The target is an acetyltransferase of the isoleucine patch superfamily, from the Bacteroidota/Chlorobiota group: MSLKSLIQKAIGFLASVLSKGNDIQLDAGYELPDFIKMRGATLRGRITIQGGCKIQDGVTIAAGSPVKIGRYTSLNGPSTKIRCEINKVIIGSFCSIARQVSIQEFNHRYDGLTTYHIFKNVFNEGVEKDIESSGAIVIGNDVWIGANASILSGVTLGHGAIIAANSVVTKDVPEYAIVGGIPAKTIKMRFNQSIIDRLLKLKWWDWDIKKIKKNRHLFEEALTLEKIDQIK

The starting design is an 82-residue minibinder: SKVYSDEEMDAALKRYPHFILSVVRSMLERERERLRDIEDDEKEENEGFESPELDKQFEDVEQLFKELEELKEKYKGYKDAN

Computed backbone of the complex, before any changes:
């Protein structure tokens, strides 16, 4: 194995990625893995994506500030957009993000005279004085975001959360909560608290793939405490 | 299965340095993980396991990480095009 041979493979992978309609412009120090599936995606800026991810069918990530995506996360288009300009967006591992989802980390500033991008459009400056952020958007592991949902600035989605389709998430979502509506409210929990506590200790999303495969039974049918007690 | 010339590789690295170099780094990280998995499996079966061949493979991977850092320095003045 030589560096030249690895470069050959990496260029072949790039050619394959570009042939599938992707538009990629990453800033220095931001990385893509050697195993990612991408089709019709636009990636710009400060983006780090771990291996096993799928980014398909008109997903846009515009990262003036860091966006990090954990392994084996799927982002589906059309029109799913992640936009980050001030703080950061962190998405964990094994997430499923459906079509037409908005994850926007910043807002128009509204505590001054105007909400217009007046510094950008009238004073011919950058947009920095026109926008503000309620904080980072942090999406945990094993999160499912339904189609057409919006995740607002400063929101944390706990591990295992489910966001129902067409929801607007304005506040933090607890681990393993199912939320929905405009504004989103808790509908129910995925599991009873005993199971949730065990899963948060287990952190199966941190397992290497070999361990996940050894424990196939955990992923079959409904989860029980007895199955968790049989981890290999 | 296309083989790229040295000129084609240089041009690609100048046009997409961060993409290409990050993919190479990911390949090296996966190889290191593969070697660690082999070592861990053997030690599970034989606590005293040692392998000069496996040690050589670890050393080869670490040398490639060093060469990768030199390559990153060579192309640091370029950024991914669009």
């Amino acid at each position: 194995m030589s560096l030249k041979s690895l470069i050959q493979k990496a260029i072949g992978f790039l050619a394959s990625v570009l042939s599938k309609g992707n538009d990629i412009q990453l800033d220095a120090g931001y990385e893509l893995p050697d195993f990612i599936k991408m089709r019709g995606a636009t990636l710009r800026g400060r983006i780090t994506i771990q291996g096993g991810c799928k980014i398909q069918d008109g997903v846009t990530i515009a990262a003036g500030s860091p966006v990090k995506i954990g392994r084996y996360t799927s982002l589906n288009g059309p029109s799913t957009k992640i936009r980050c300009e001030i703080n950061k967006v962190i998405i964990g591992s094994f997430c499923s993000i459906a079509r037409q989802v908005s994850i926007q980390e910043f807002n128009h500033r509204y505590d001054g005279l105007t909400t217009y991008h007046i510094f950008k459009n009238v004073f011919n400056e950058g947009v920095e004085k026109d926008i503000e952020s309620s904080g980072a958007i942090v999406i945990g592991n094993d999160v499912w975001i339904g189609a057409n949902a919006s995740i607002l600035s400063g929101v944390t989605l706990g591990h295992g959360a489910i966001i129902a389709a067409n929801s607007v998430v304005t506040k933090d979502v607890p681990e393993y909560a199912i939320v929905g509506g405009i504004p989103a409210k808790t509908i129910k929990m995925r599991f009873n608290q005993s199971i949730i506590d065990r899963l948060l200790k287990l952190k199966w999303w941190d397992w290497d793939i070999k361990k996940i495969k050894k424990n196939r039974h955990l992923f079959e049918e409904a989860l029980t405490l007895e199955k968790i007690d049989q981890i290999k | 299965s296309k083989v790229y010339s040295d000129e084609e590789m240089d041009a690609a690295l100048k046009r997409y340095p961060h993409f290409i170099l990050s993919v190479v780094r990911s390949m090296l990280e996966r190889e290191r993980e593969r070697l660690r998995d082999i070592e861990d499996d053997e030690k599970e079966e034989n606590e005293g396991f040692e392998s000069p061949e496996l040690d050589k493979q670890f050393e080869d991977v670490e040398q490639l990480f060093k060469e990768l850092e030199e390559l990153k320095e060579k192309y640091k003045g370029y950024k991914d095009a669009n």

The site centres on the target's N-terminal helix, whose L3, L6, I7, A10, I11, F13 and L14 form a hydrophobic surface. Beside it, a strand and loop running from I24 to F35 offer backbone groups and acidic side chains. The binder lays its second helix across both regions, while its first and third helices flank the target helix. All structures here, and all verdicts on whether binding rises, falls or holds, are computed rather than measured.

The first step is E29K, in the binder's second helix, and the variant is predicted to bind the target far better. The glutamate has no lasting partner, whereas the lysine forms a salt bridge with target E31. Reversing the charge plausibly suits this acidic loop. Elsewhere, binder D80 gains a hydrogen bond to the backbone of target L26. The variant becomes the working design.

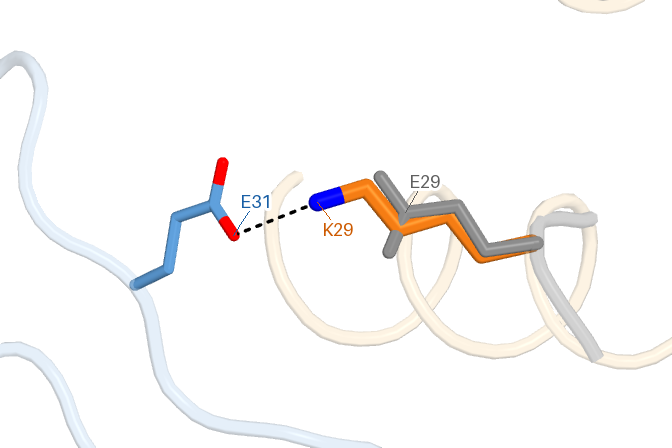
E29K beside target E31, with the old side chain in gray, the new one in orange and the target residue in blue. Dashes in these pictures mark polar contacts in a single prediction; the discussion ignores those that don't recur across predictions.

Following S22I in the second helix and A81V in the tail, the binder is expected to bind far more weakly. Binder S22 hydrogen-bonds to the backbone of target L32; isoleucine lies against target Y30, E31 and L32 but has no hydroxyl to offer. The salt bridge from binder R25 to target E31 also goes, as do the contacts of binder S26 with target D34. V81 gives up only a glancing touch on target I24 and Q25, so S22I is the likelier cause, though it is not tested alone. Neither mutation is kept.

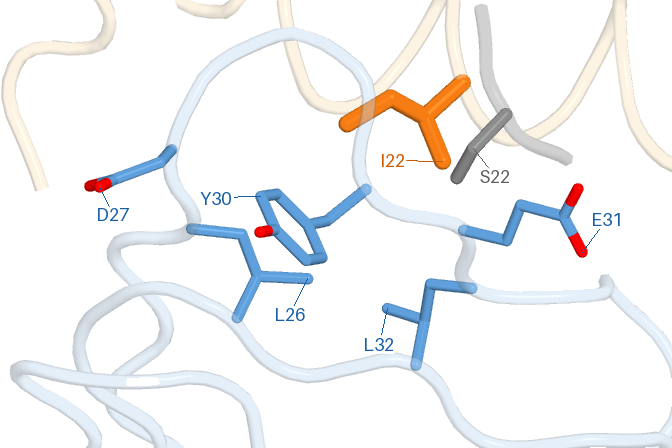
S22I with target L26, D27, Y30, E31 and L32.

Once H18K is made, at the start of the second helix, the modelled interaction is severely undermined. Histidine rests against target L26, D27 and A28, while lysine merely grazes A28, and binder D80 loses its hydrogen bond. Even near an aspartate, a flexible cation seems a poor substitute for a compact side chain that fits. H18 stays.

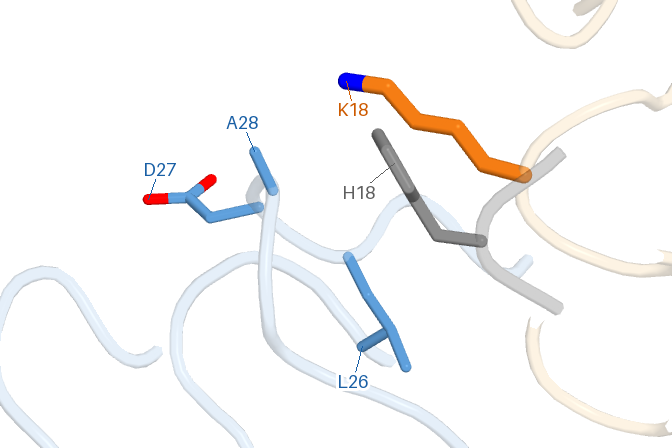
H18K with target L26, D27 and A28.

The predicted affinity of the L71Y variant, altered in the third helix, sinks below that of the working design. Both side chains meet target L3 and I7, so the local contacts do not explain the loss. The larger, more polar ring may fit less comfortably, and the bond from binder D80 to target L26 again disappears. Leucine is retained.

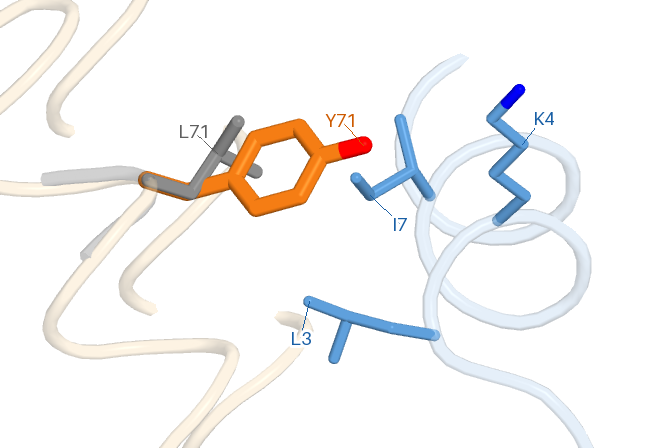
L71Y with target L3, K4 and I7.

With V3E near the N-terminus and H18N in the second helix, the binder is predicted to rank above the working design. Binder position 3 only brushes target Q8, before and after. N18 preserves the histidine's contacts with target L26, D27 and A28 and adds a hydrogen bond to the L26 backbone, although binder S26 slips off target D34. A short amide pairing with the backbone is a reasonable explanation, but the mutations are not separated. Both join E29K in the working design.

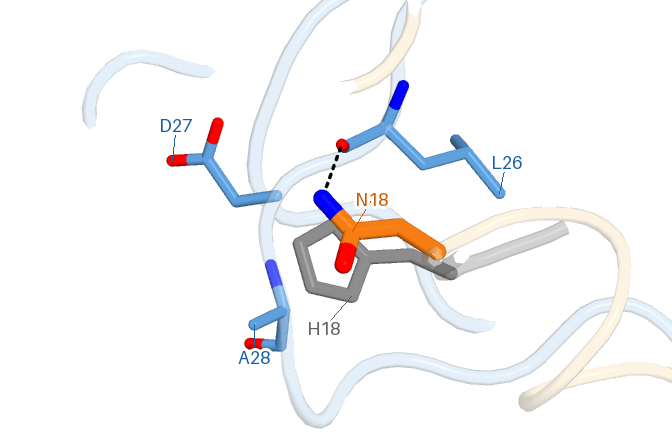
H18N with target L26, D27 and A28.

The pair I20L and S26M, both in the second helix, weakens the computed affinity. L20 keeps the isoleucine's contacts with target I11 and L14 and adds A10; M26 keeps target P33 and adds E31. Binder S22 gains a hydrogen bond to the backbone of target Y30, but binder F19 parts from target V17. The new contacts may come at the expense of the existing fit, and both mutations are dropped.

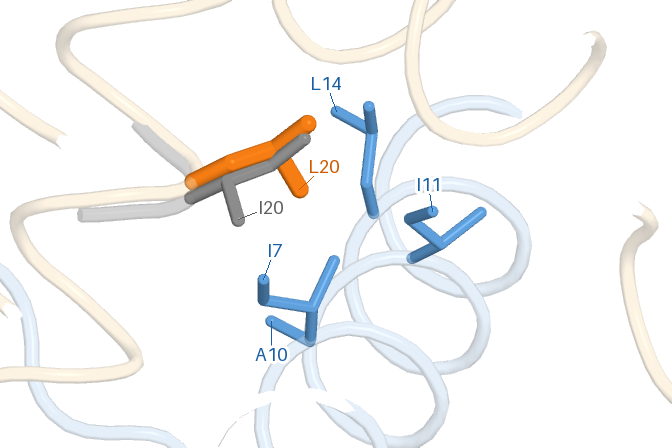
I20L with target I7, A10, I11 and L14.

As for the variant with Y16E in the loop before the second helix and V23I within it, the prediction is that it binds worse. Tyrosine covers target L14 and L18, whereas glutamate reaches only L14 and brings a charge to a hydrophobic patch. I23 adds target L32 and P33 to the valine's A10, F13 and D34, while binder D80 lets go of target Q25 and L26. Loss of the ring may outweigh the added packing, though either mutation could be responsible. Neither is carried forward.

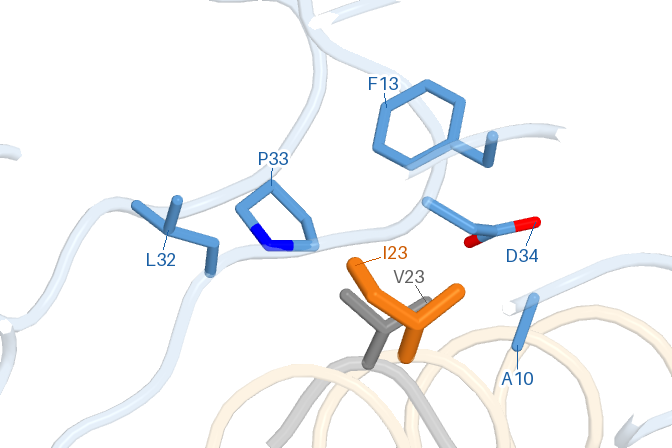
V23I with target A10, F13, L32, P33 and D34.

Following F19R, in the second helix, predicted binding is much weaker. The phenyl ring sits among target F13, L14, V17, I24 and L32, where helix, strand and loop meet. Arginine retains L14 and hydrogen-bonds to the I24 backbone, but gives up the rest, and neighbouring binder N18 loses its hold on target L26 and D27. A polar bond apparently cannot repay the cost of putting a charge in this hydrophobic pocket. F19 stays.

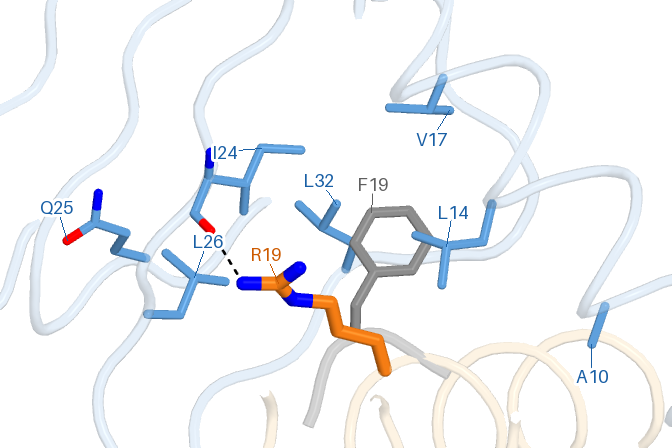
F19R with target L14, V17, I24, L32 and their neighbours.

Once V24P is made, the interaction is expected to weaken. Valine touches target L6 and I7; proline touches L6 and A10, and binder I20 picks up target I7. Since hydrophobic contact largely survives, the cost probably lies in the binder's second helix, where proline lacks the amide hydrogen needed for regular helical bonding. The mutation is set aside.

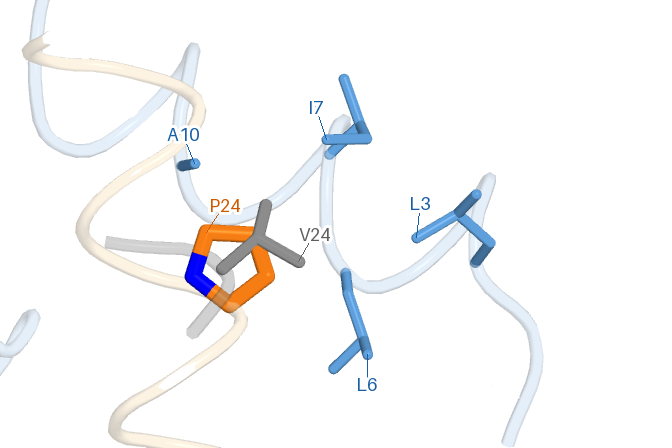
V24P with target L3, L6, I7 and A10.

The modelled affinity of the M27R variant stays about level with the working design. At this second-helix position, both side chains lie along target L6, K9 and D34. Arginine adds a salt bridge to D34 but approaches the like charge of K9, and the effects may cancel. Binder S22 also rearranges its hydrogen bonds to the target loop. M27 is retained.

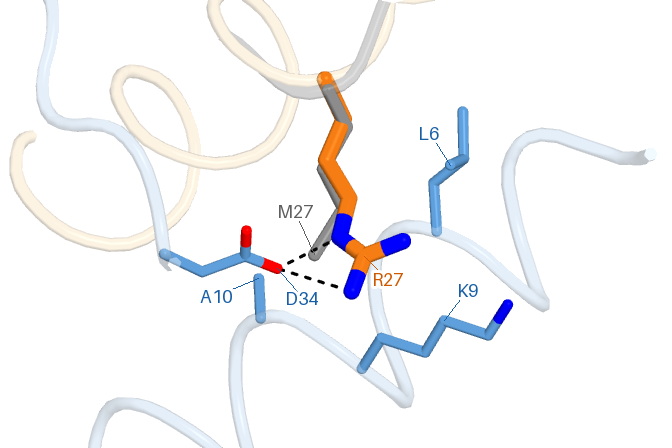
M27R with target L6, K9, A10 and D34.

With A12L in the first helix and F19M in the second, the binder is predicted to rank below the working design. L12 meets target I11, just as alanine does. M19 holds target L14 and I24 but not F13, V17 or L32, and binder Y16 leaves target L14 and L18. Binder N18 gains hydrogen bonds to the target backbone, which seemingly do not offset the thinner hydrophobic packing. The blame cannot be divided between the mutations, and both are discarded.

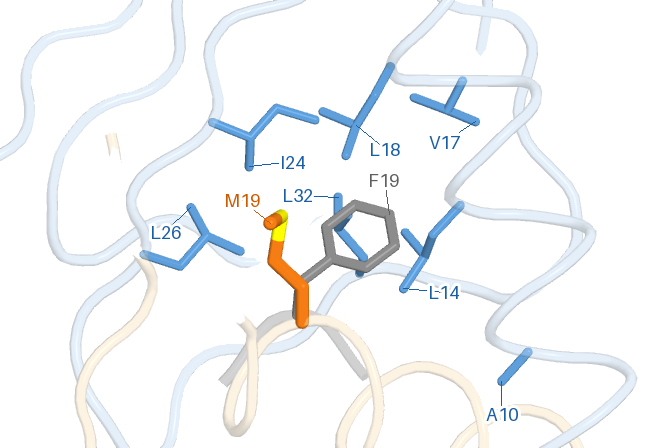
F19M with target L14, V17, L18, I24, L32 and their neighbours.

Together, M9E in the first helix and D41E in the second leave the computed affinity much as it is. Methionine lies across target K4, I7, Q8 and I11. Glutamate still meets I7 and I11, while forming a salt bridge with K4 and a hydrogen bond with Q8, perhaps an even exchange at a partly polar edge. E41 loses only a faint contact with target K210. The working design is unchanged.

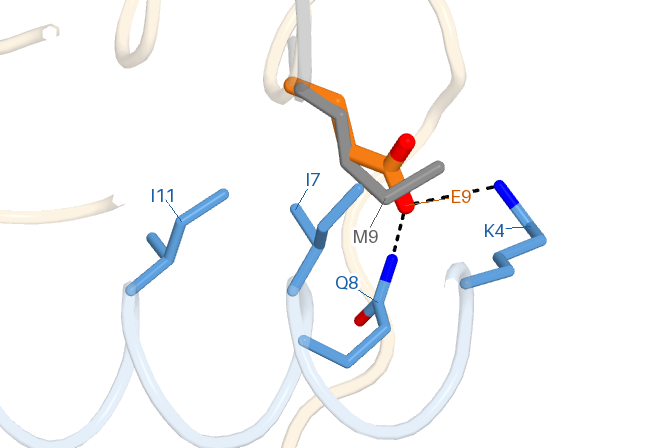
M9E with target K4, I7, Q8 and I11.

In the case of E42Y, far along the second helix, the variant is predicted to bind about the same. Neither side chain makes a persistent contact with the target, so the ring presumably has nothing to recognise. It is not adopted.

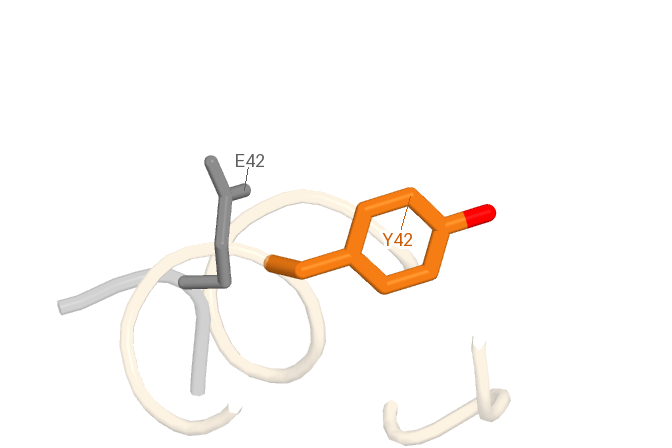
E42Y, with no target residue near enough to be drawn.

Following L71M, the binder is expected to bind about as strongly as before. Methionine takes over the leucine's contacts with target L3 and I7. Set beside L71Y, this suggests that the position accepts a nonpolar chain of similar size more readily than a phenol ring. L71 remains.

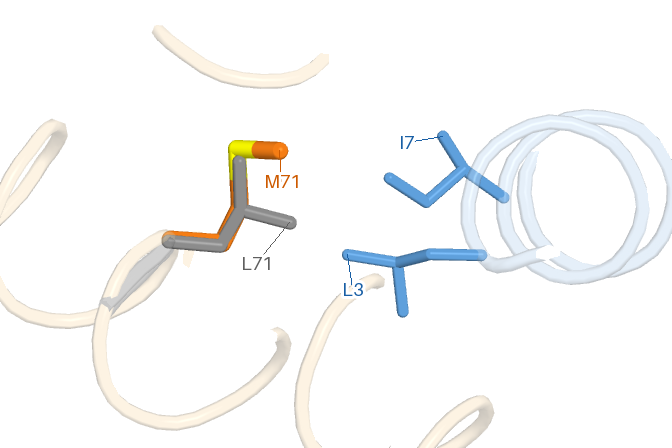
L71M with target L3 and I7.

Once F19L is made along with D80W in the tail, the modelled strength of the interaction is roughly preserved. L19 loses target F13 and V17 but keeps L14, I24 and L32 and reaches L26. W80 abandons the aspartate's contacts with target Q25 and L26. Leucine may fill the pocket adequately, and the D80 hydrogen bond appears dispensable here, although opposing effects could be hidden in the pair. Neither mutation is kept.

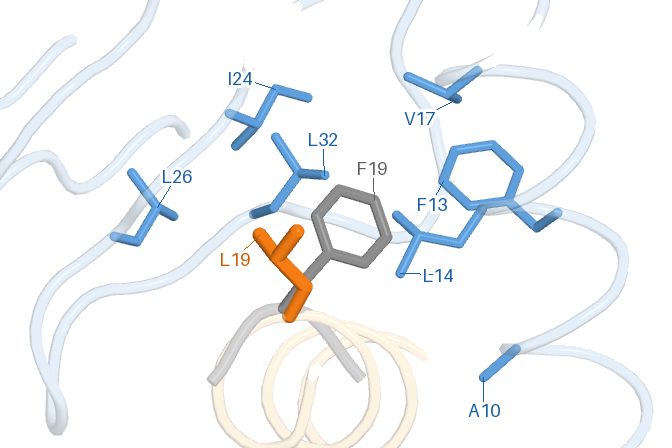
F19L with target F13, L14, V17, I24, L26 and L32.

The best design overall carries V3E, H18N and E29K, has a confidently modelled interface, and is predicted to bind far better than the start: SKEYSDEEMDAALKRYPNFILSVVRSMLKRERERLRDIEDDEKEENEGFESPELDKQFEDVEQLFKELEELKEKYKGYKDAN

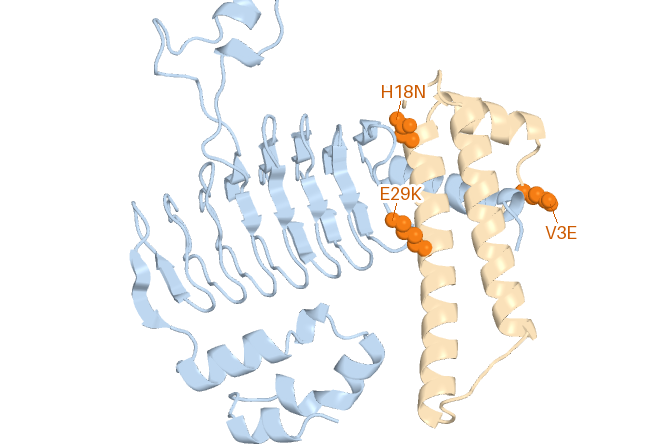
The whole final complex, with the target in pale blue, the binder in pale orange and the side chains that differ from the start as orange spheres.

For this target, the predictions favor a binder with a fitted hydrophobic face and a polar rim. Binder Y4, M9, Y16, I20, V23, V24, M27, L28, L64 and L71 cover the target helix, though not all are tested. Binder position 19 wants a hydrophobic side chain that fills its pocket, phenylalanine or possibly leucine, and position 71 takes leucine or methionine. Along the target's strand and loop, the clearest gain comes from lysine at binder position 29, facing target E31. Compact side chains that hydrogen-bond to the target backbone, binder N18 and S22, also appear favored, on the evidence of paired mutations.

Charge seems tolerated at binder positions 9 and 27, where an opposite charge is within reach, but brings no predicted gain. The predictions disfavor lysine at 18, arginine at 19, proline at 24 and tyrosine at 71 and, less certainly, isoleucine at 22 and glutamate at 16. They favor new contacts only where the existing fit largely survives them.